Fitting a nanobody to a greasy helical face of PHD finger protein 21A

An exposed patch of hydrophobic side chains is an awkward thing to grip. Covering it releases water, but grease has little sense of direction, and polar groups nearby pay a price if they are buried without a partner. This site on PHD finger protein 21A posed that problem: a mostly helical surface rich in leucine, isoleucine and valine, mixed with glutamine, histidine and lysine.

The target sequence: MELQTLQEALKVEIQVHQKLVAQMKQDPQNADLKKQLHELQAKITALSEKQVGKLGIFLTHVLKICLLQATKTTAKSFLV

The starting nanobody, the binder: QVQLVETGGGLVQAGGSLRLSCAASGRSISNDFIAWFRQAPGTEREFVALIGSGGTDSYADSVKGRFVISRDNDKNMAYLQMNSLKSEDTAIYYCGAFKFDYERFLPAEGMVQYWGQGTQVTVSS

Co-folded model of the target and the binder:
Amino acid sequence: MELQTLQEALKVEIQVHQKLVAQMKQDPQNADLKKQLHELQAKITALSEKQVGKLGIFLTHVLKICLLQATKTTAKSFLV
Amino acid sequence: QVQLVETGGGLVQAGGSLRLSCAASGRSISNDFIAWFRQAPGTEREFVALIGSGGTDSYADSVKGRFVISRDNDKNMAYLQMNSLKSEDTAIYYCGAFKFDYERFLPAEGMVQYWGQGTQVTVSS
């Protein structure tokens, strides 16, 4: 996969992730949204792992932390 | 701007341990990602460990289970505890601090902008 095409795909999926997190804040008990969020996080991780080289490895680790951190904030919102 | 100084390197026998420190000045790094990279002669700088502002950590496969990254935001410090050291861990170790805005995702432009001088770690067999 060409690097430019991969980065464009990642950008799109990260934007979808942001929209799903916003929907989860409005409907925190929605099991379908929870499933979609988990599946999307796995898709973003898999796309990022296709980045070749040391920069791709580093970026994948950064993205994993960002995705996890967003999920933890959403979980705390469910408890309030 | 932030200035970073790495300390704690040295010569150690294989199987031994070292703890590296990363001291930041110029501004608080409490909201930053902190990363350790290393570079051996004749190689590219490679990722070692990463910790987010919330304390979530991540590691390169080659060091997972042996190295532990941590931070002390009150002291503006980060640390790398290195255990079960191998000769392959011999390198100059660098810490970096950066902000990352994944909402806009800027893979080349949003990365670490500044590094310290590094600290040498030498693992003898």
């Amino acid at each position: 996969m060409e690097l430019q095409t991969l980065q464009e795909a990642l950008k799109v999926e990260i934007q979808v992730h942001q929209k799903l997190v916003a929907q989860m804040k409005q409907d925190p008990q929605n099991a379908d949204l929870k499933k979609q969020l988990h599946e999307l996080q796995a898709k973003i991780t898999a796309l990022s792992e296709k980045q070749v080289g040391k920069l791709g490895i580093f970026l994948t680790h950064v993205l994993k932390i960002c995705l996890l951190q967003a999920t933890k904030t959403t979980a705390k919102s469910f408890l309030v | 701007q932030v200035q970073l100084v790495e300390t704690g390197g040295g010569l150690v026998q294989a199987g031994g341990s070292l703890r590296l420190s990363c001291a930041a000045s110029g501004r608080s790094i409490s909201n930053d990602f902190i990363a350790w990279f290393r570079q051996a002669p004749g190689t590219e700088r490679e990722f070692v460990a990463l910790i987010g502002s919330g304390g979530t950590d991540s590691y390169a496969d080659s060091v997972k289970g042996r190295f532990v990254i941590s931070r002390d935001n009150d002291k503006n410090m980060a640390y790398l505890q290195m255990n079960s050291l191998k000769s392959e861990d011999t390198a100059i170790y660098y810490c970096g601090a950066f902000k990352f805005d994944y909402e806009r995702f800027l893979p080349a432009e949003g990365m670490v902008q500044y590094w310290g001088q590094g600290t040498q770690v030498t693992v003898s067999s």

Residues are numbered sequentially along each chain, not by an antibody scheme. All structures and binding effects here were computed, and none was measured. Each step mutated the parent sequence, meaning the best design up to that point, and was compared with it.

The first step was Thr56Lys, in the binder's CDR2 loop. The threonine lay against target Ile65 and Leu68 and hydrogen bonded to target Lys72. Predicted affinity was essentially unchanged, and the parent sequence stayed. The lysine kept only the Ile65 contact and brought its charge near Lys72, which suggested that the threonine's hydrogen bond mattered little.

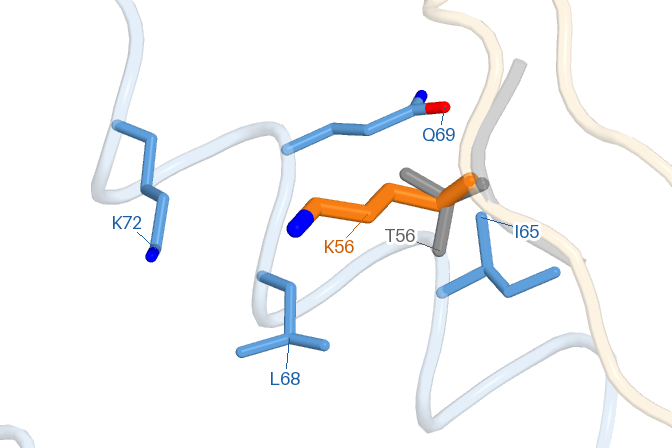
Thr56Lys beside target Ile65, Leu68, Gln69 and Lys72, with the old side chain in gray, the new one in orange and target residues in blue. Only one of the repeated predictions is pictured each time, with dashes for its possible hydrogen bonds; some don't hold up in repeat predictions, and the text doesn't count them.

Next came Phe98Leu in CDR3, where the ring rested on target Phe58 and Val62. The variant ranked lower and was dropped. It had no reliable modelled pose, so any explanation is tentative, but leucine may have been too small to replace a flat ring on this patch.

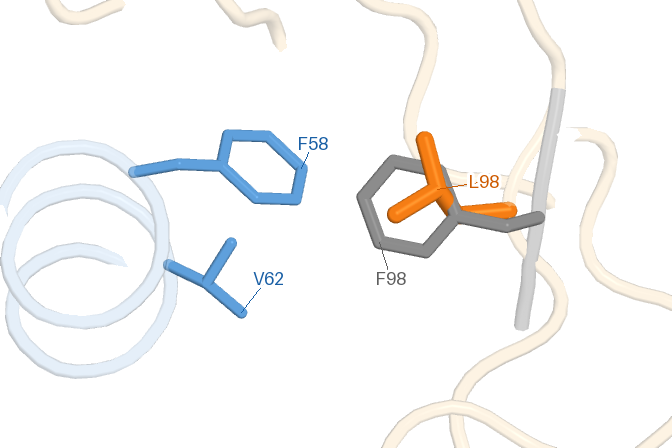
Phe98Leu near target Phe58 and Val62, with the variant laid onto the parent's pose.

Tyr59Ile changed a CDR2 residue that only grazed target His61. The ranking held steady, so the mutation was not kept. Isoleucine was just as peripheral. Elsewhere, binder Glu46 lost its salt bridge to target Lys54 and binder Glu103 left target Gln18, at no evident cost.

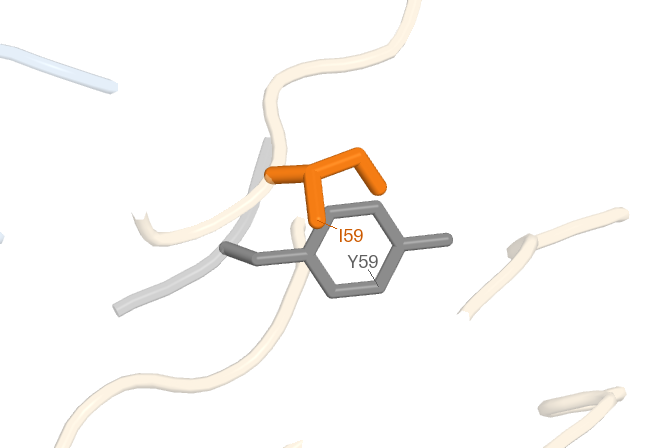
Tyr59Ile, with no target residue close enough to be drawn.

Ser58Arg replaced a CDR2 serine that hydrogen bonded to target His61 and touched target Ile65. Predicted binding was about the same, and the parent sequence stood. Arginine preserved those interactions and reached target Lys64, where the benefit of extra packing may have been cancelled by two positive charges meeting.

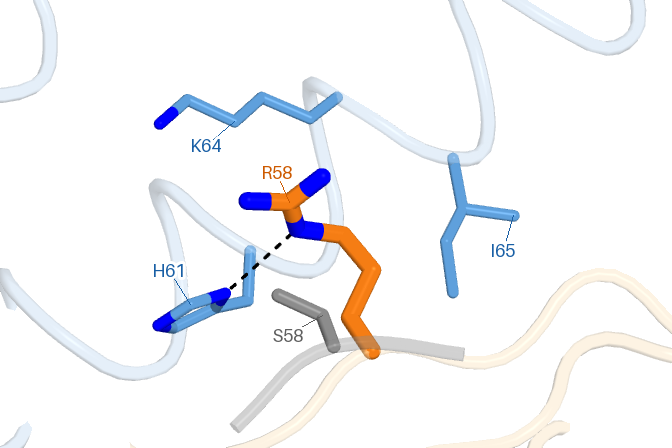
Ser58Arg with target His61, Lys64 and Ile65.

In CDR3, Tyr102Arg exchanged a ring that sat against target Ile14 and Cys66. Predicted affinity decreased, and the mutation was discarded. No dependable pose emerged; a flexible, charged side chain was plausibly a poor match for these nonpolar neighbours.

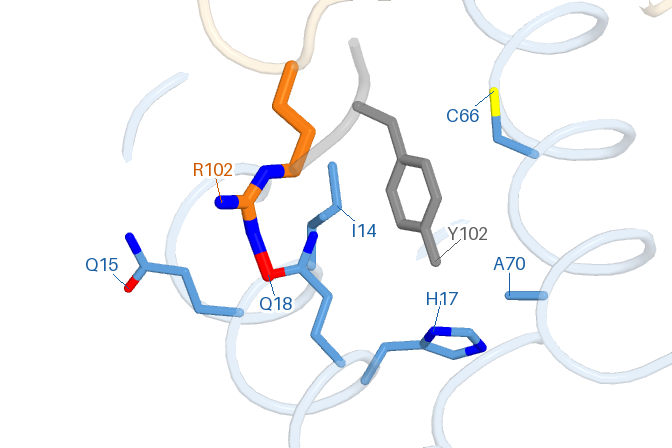
Tyr102Arg among target Ile14, Gln15, His17, Gln18 and Cys66.

The following step combined Leu50Ser, Phe98Met and Tyr102Gly. Binder Leu50, in CDR2, covered target His61, Val62 and Ile65, while Phe98 met target Phe58 and Val62, and Tyr102 met target Ile14 and Cys66. The combination ranked lower and was set aside. Its placement on the target was uncertain. Together the mutations removed much nonpolar bulk, though the blame could not be divided among them.

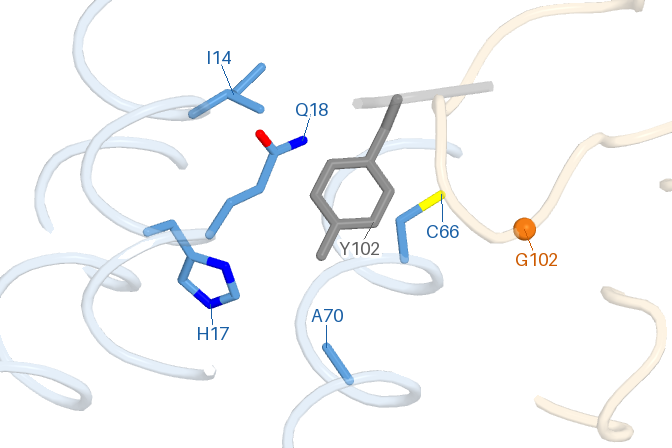
Tyr102Gly near target Ile14, His17, Gln18 and Cys66, with the variant laid onto the parent's pose.

Phe33Tyr added a hydroxyl to a CDR1 ring that contacted target Val62, Ile65 and Cys66. It ranked level with the parent sequence, which was retained. Tyrosine gave up Val62 but held the other two, so the ring apparently did much the same job and the hydroxyl added little.

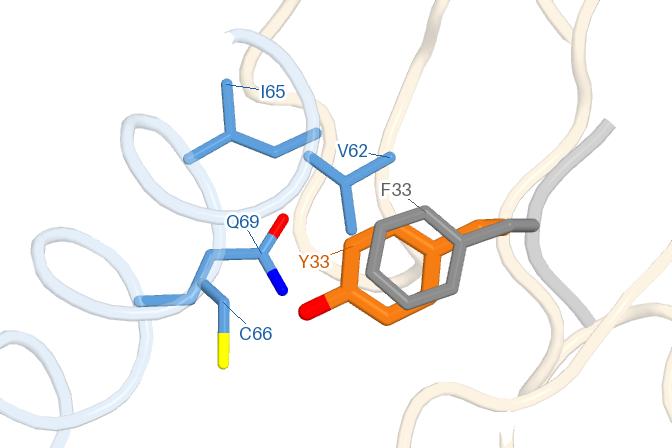
Phe33Tyr with target Val62, Ile65, Cys66 and Gln69.

Ser58Asp returned to the binder serine beside target His61 and Ile65. This variant was predicted to bind far more tightly and became the parent sequence. Aspartate kept the His61 hydrogen bond and the packing, and formed a salt bridge with target Lys64. Since arginine had reached the same lysine without benefit, the opposite charge was the likely advantage. Other contacts shifted too: binder Ala35 and Leu50 settled against target Phe58, and binder Phe37 against target Leu55, while binder Thr56 lost its bond to target Lys72.

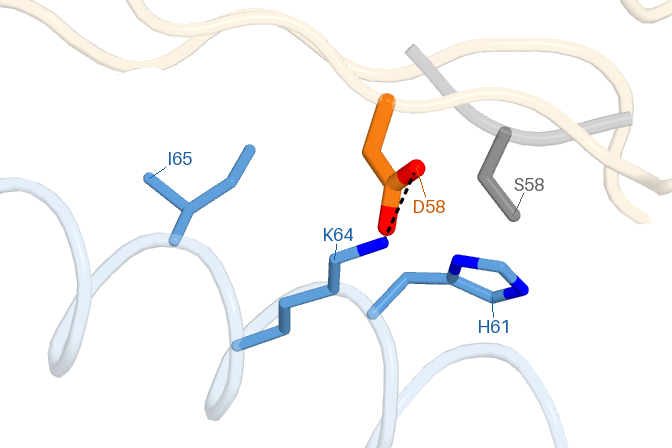
Ser58Asp with target His61, Lys64 and Ile65.

Gly54Tyr, Glu109Trp and Met111Ile were then made together. The backbone of Gly54, in CDR2, hydrogen bonded to target Gln69. In CDR3, Glu109 leaned on target Leu55, and Met111 on target Phe58, Leu59 and Val62. Predicted binding was much weaker, and none was kept. The model could not place this variant with confidence. Two large new rings might have crowded the interface, or branched isoleucine might have lacked methionine's reach.

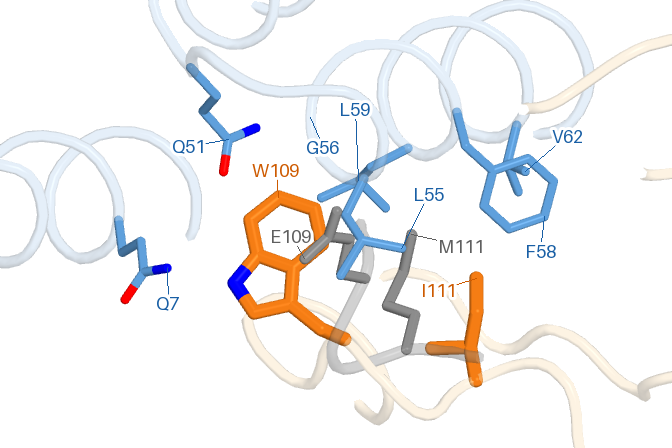
Met111Ile and Glu109Trp near target Leu55, Phe58, Leu59 and Val62.

Another step joined Ser53Asp and Asp57Thr in CDR2 with Ala108Gly in CDR3. The serine and aspartate merely brushed target Gln69 and Ile65, respectively, and the alanine sat on target Val52 and Leu55. Predicted affinity increased, and all three entered the parent sequence. Binder Asp53 now hydrogen bonded to Gln69, while Thr57 remained marginal. Gly108 made only faint contact, but neighbouring Pro107 gained target Leu10. The new bond or a resettled loop could have helped; this step could not separate them.

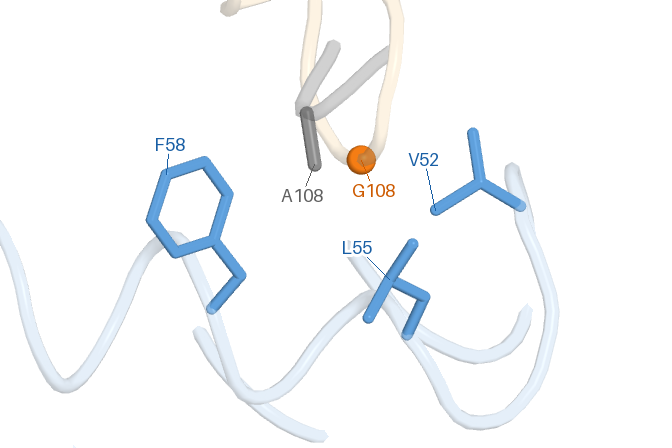
Ala108Gly with target Val52, Leu55 and Phe58.

Glu103Ile altered a CDR3 glutamate that by now hydrogen bonded to target Gln15. The variant ranked far lower and was not adopted. Isoleucine found no lasting partner, and binder Pro107 and Glu109 slipped off target Val52 and Leu55. Trading a polar interaction for unpaired grease may have unsettled the loop more widely.

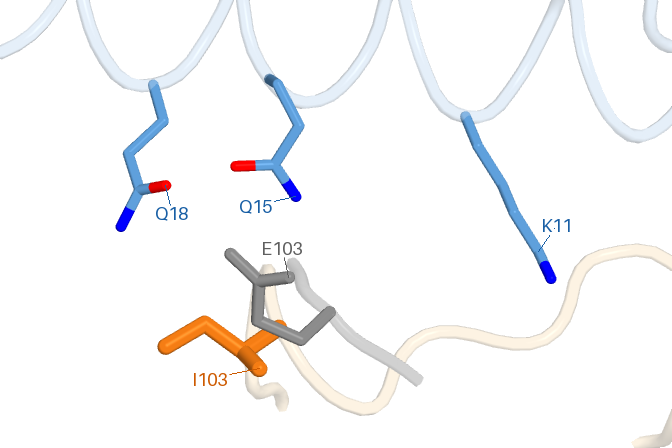
Glu103Ile near target Lys11, Gln15 and Gln18.

Phe100Asp replaced a CDR3 ring nestled among target Leu59, Val62, Leu63 and Cys66. Predicted affinity decreased sharply, leaving the parent sequence in place. The aspartate had only a glancing contact with target Lys25, and binder Phe105 came away from target Leu10 and Ile14. A carboxylate is costly to strip of water, which probably explained why it did not take over the ring's hydrophobic seat.

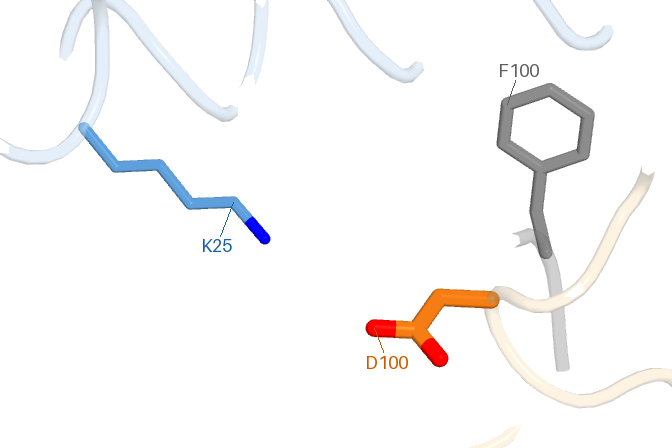
Phe100Asp near target Lys25, with the old binder laid onto the new pose.

With Thr56Leu, the mutated CDR2 residue was one that now touched target Ile65, Leu68 and Gln69, its backbone hydrogen bonding to Gln69. Predicted binding showed no real change, and threonine stayed. Leucine lay on Leu68 and Gln69 but lost Ile65 and the hydrogen bond. Like the earlier lysine, it pointed to a tolerant position.

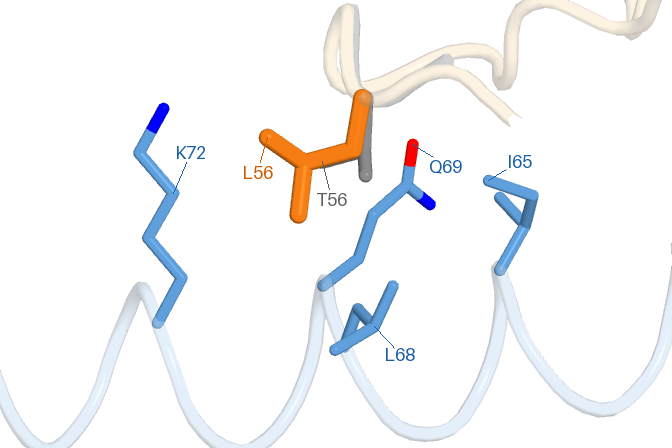
Thr56Leu with target Ile65, Leu68, Gln69 and Lys72.

Phe33Leu, Tyr102Asn and Glu109Ile followed as a group. Binder Phe33 covered target Val62, Ile65 and Cys66; Tyr102 now lay against target Ile14, Gln18 and Leu63; and Glu109 touched target Leu55. The design was predicted to bind much more weakly and was abandoned. It yielded no trustworthy pose. Losing two aromatic rings was a plausible cause, although no mutation could be singled out.

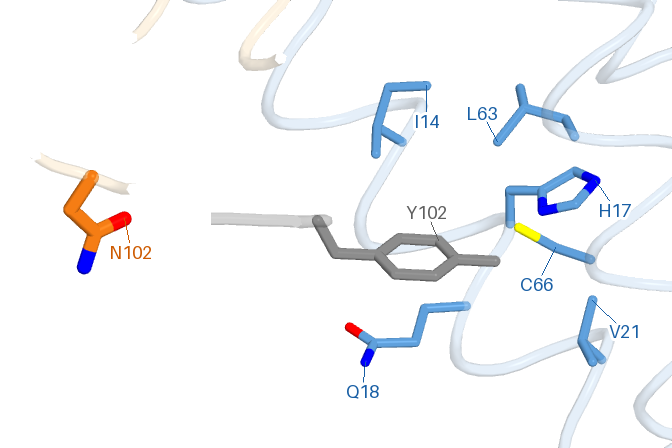
Tyr102Asn near target Ile14, Gln18, Leu63 and Cys66, with the variant laid onto the parent's pose.

Tyr102Trp enlarged the binder ring lying against target Ile14, Gln18 and Leu63. It ranked much lower, so tyrosine remained. Tryptophan touched Gln18 and target Cys66 but not Ile14 or Leu63, and binder Phe105 and Pro107 both lost target Leu10. The bigger ring seemed to disturb its neighbours. Given the arginine result as well, this position probably needed tyrosine's particular shape.

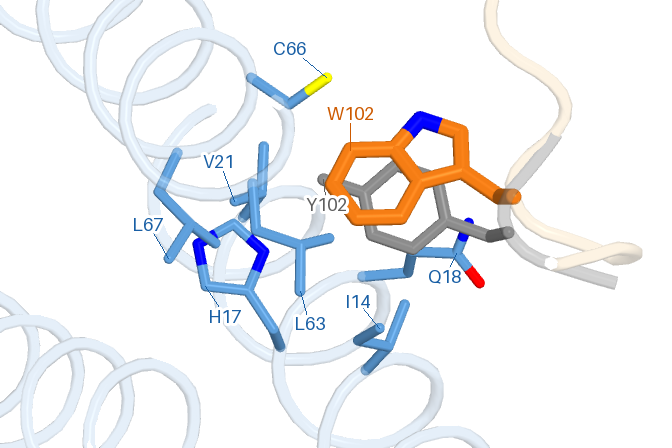
Tyr102Trp among target Ile14, His17, Gln18, Leu63 and Cys66.

Phe105Leu swapped out a CDR3 ring that contacted target Leu10, Ile14 and Leu59. Predicted binding was stronger, and the variant became the parent sequence. Leucine held Ile14 and Leu59 while releasing Leu10. Binder Tyr102 moved from target Leu63 to Cys66, Pro107 reached target Ser48, and Leu50 picked up target Phe58, though binder Phe100 lost Leu59. A smaller hydrophobe may have let the loop seat better, but these trades did not clearly explain the gain.

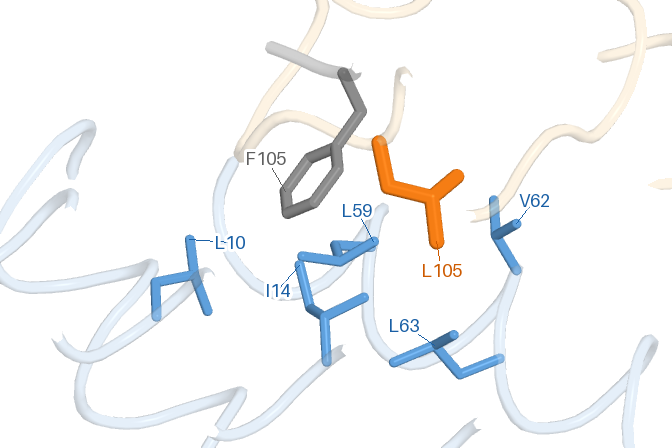
Phe105Leu with target Leu10, Ile14, Leu59, Val62 and Leu63.

Gly108Ala restored a methyl group in CDR3, where the glycine skimmed target Val52, Leu55, Gly56 and Phe58. Predicted affinity decreased steeply, and glycine was kept. There was no convincing pose to inspect. Alanine had fitted in earlier designs, so the remodelled loop may have come to need glycine's small size or backbone freedom.

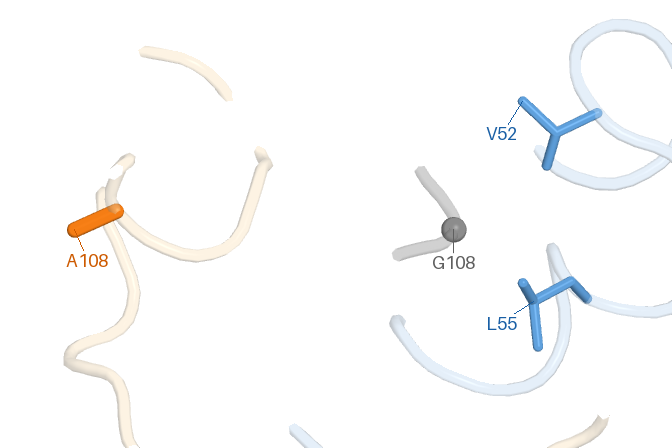
Gly108Ala near target Val52 and Leu55, with the variant laid onto the parent's pose.

The best design overall carried Ser53Asp, Asp57Thr, Ser58Asp, Phe105Leu and Ala108Gly. It ranked far higher than the starting nanobody, and its interface was modelled with confidence.

The final sequence: QVQLVETGGGLVQAGGSLRLSCAASGRSISNDFIAWFRQAPGTEREFVALIGDGGTTDYADSVKGRFVISRDNDKNMAYLQMNSLKSEDTAIYYCGAFKFDYERLLPGEGMVQYWGQGTQVTVSS

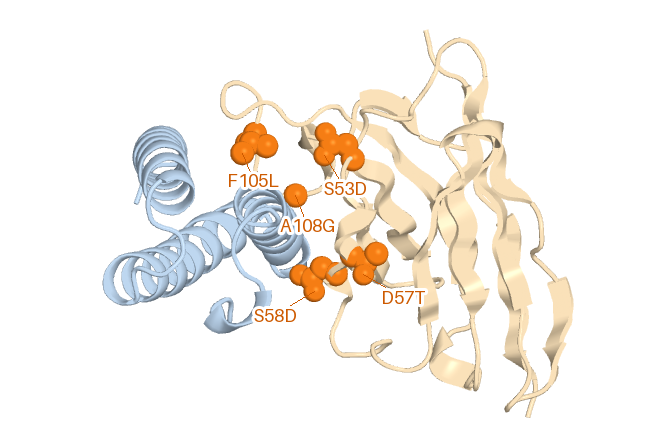
The final complex, with the target in pale blue, the binder in pale orange and side chains that differ from the start as orange spheres.

On this target, the predictions favored a broad hydrophobic cover over the helix running from Leu55 to Cys66, especially Phe58 and Val62. Binder Phe33, Phe37, Phe47, Leu50, Phe98, Phe100 and Met111 supplied most of it, with single mutations supporting phenylalanine at 98 and 100 and allowing either phenylalanine or tyrosine at 33. Toward target Ile14, fit appeared to count for more than bulk: the preferred binder residues were tyrosine at 102, leucine at 105 and, further along this loop, glycine at 108.

Around that core, the predictions favored well-matched polar groups. The clearest was aspartate at binder position 58, facing target His61 and Lys64. Binder Glu103 was worth keeping, and Asp53 and the adjacent CDR2 backbone offered hydrogen bonds to target Gln69, though their separate value was untested. Binder positions 56 and 59 tolerated the changes tried. The things to avoid were charge in place of the packed rings, a larger ring at 102, alanine at 108 in the final loop, and grease at 103, where it found nothing to cover.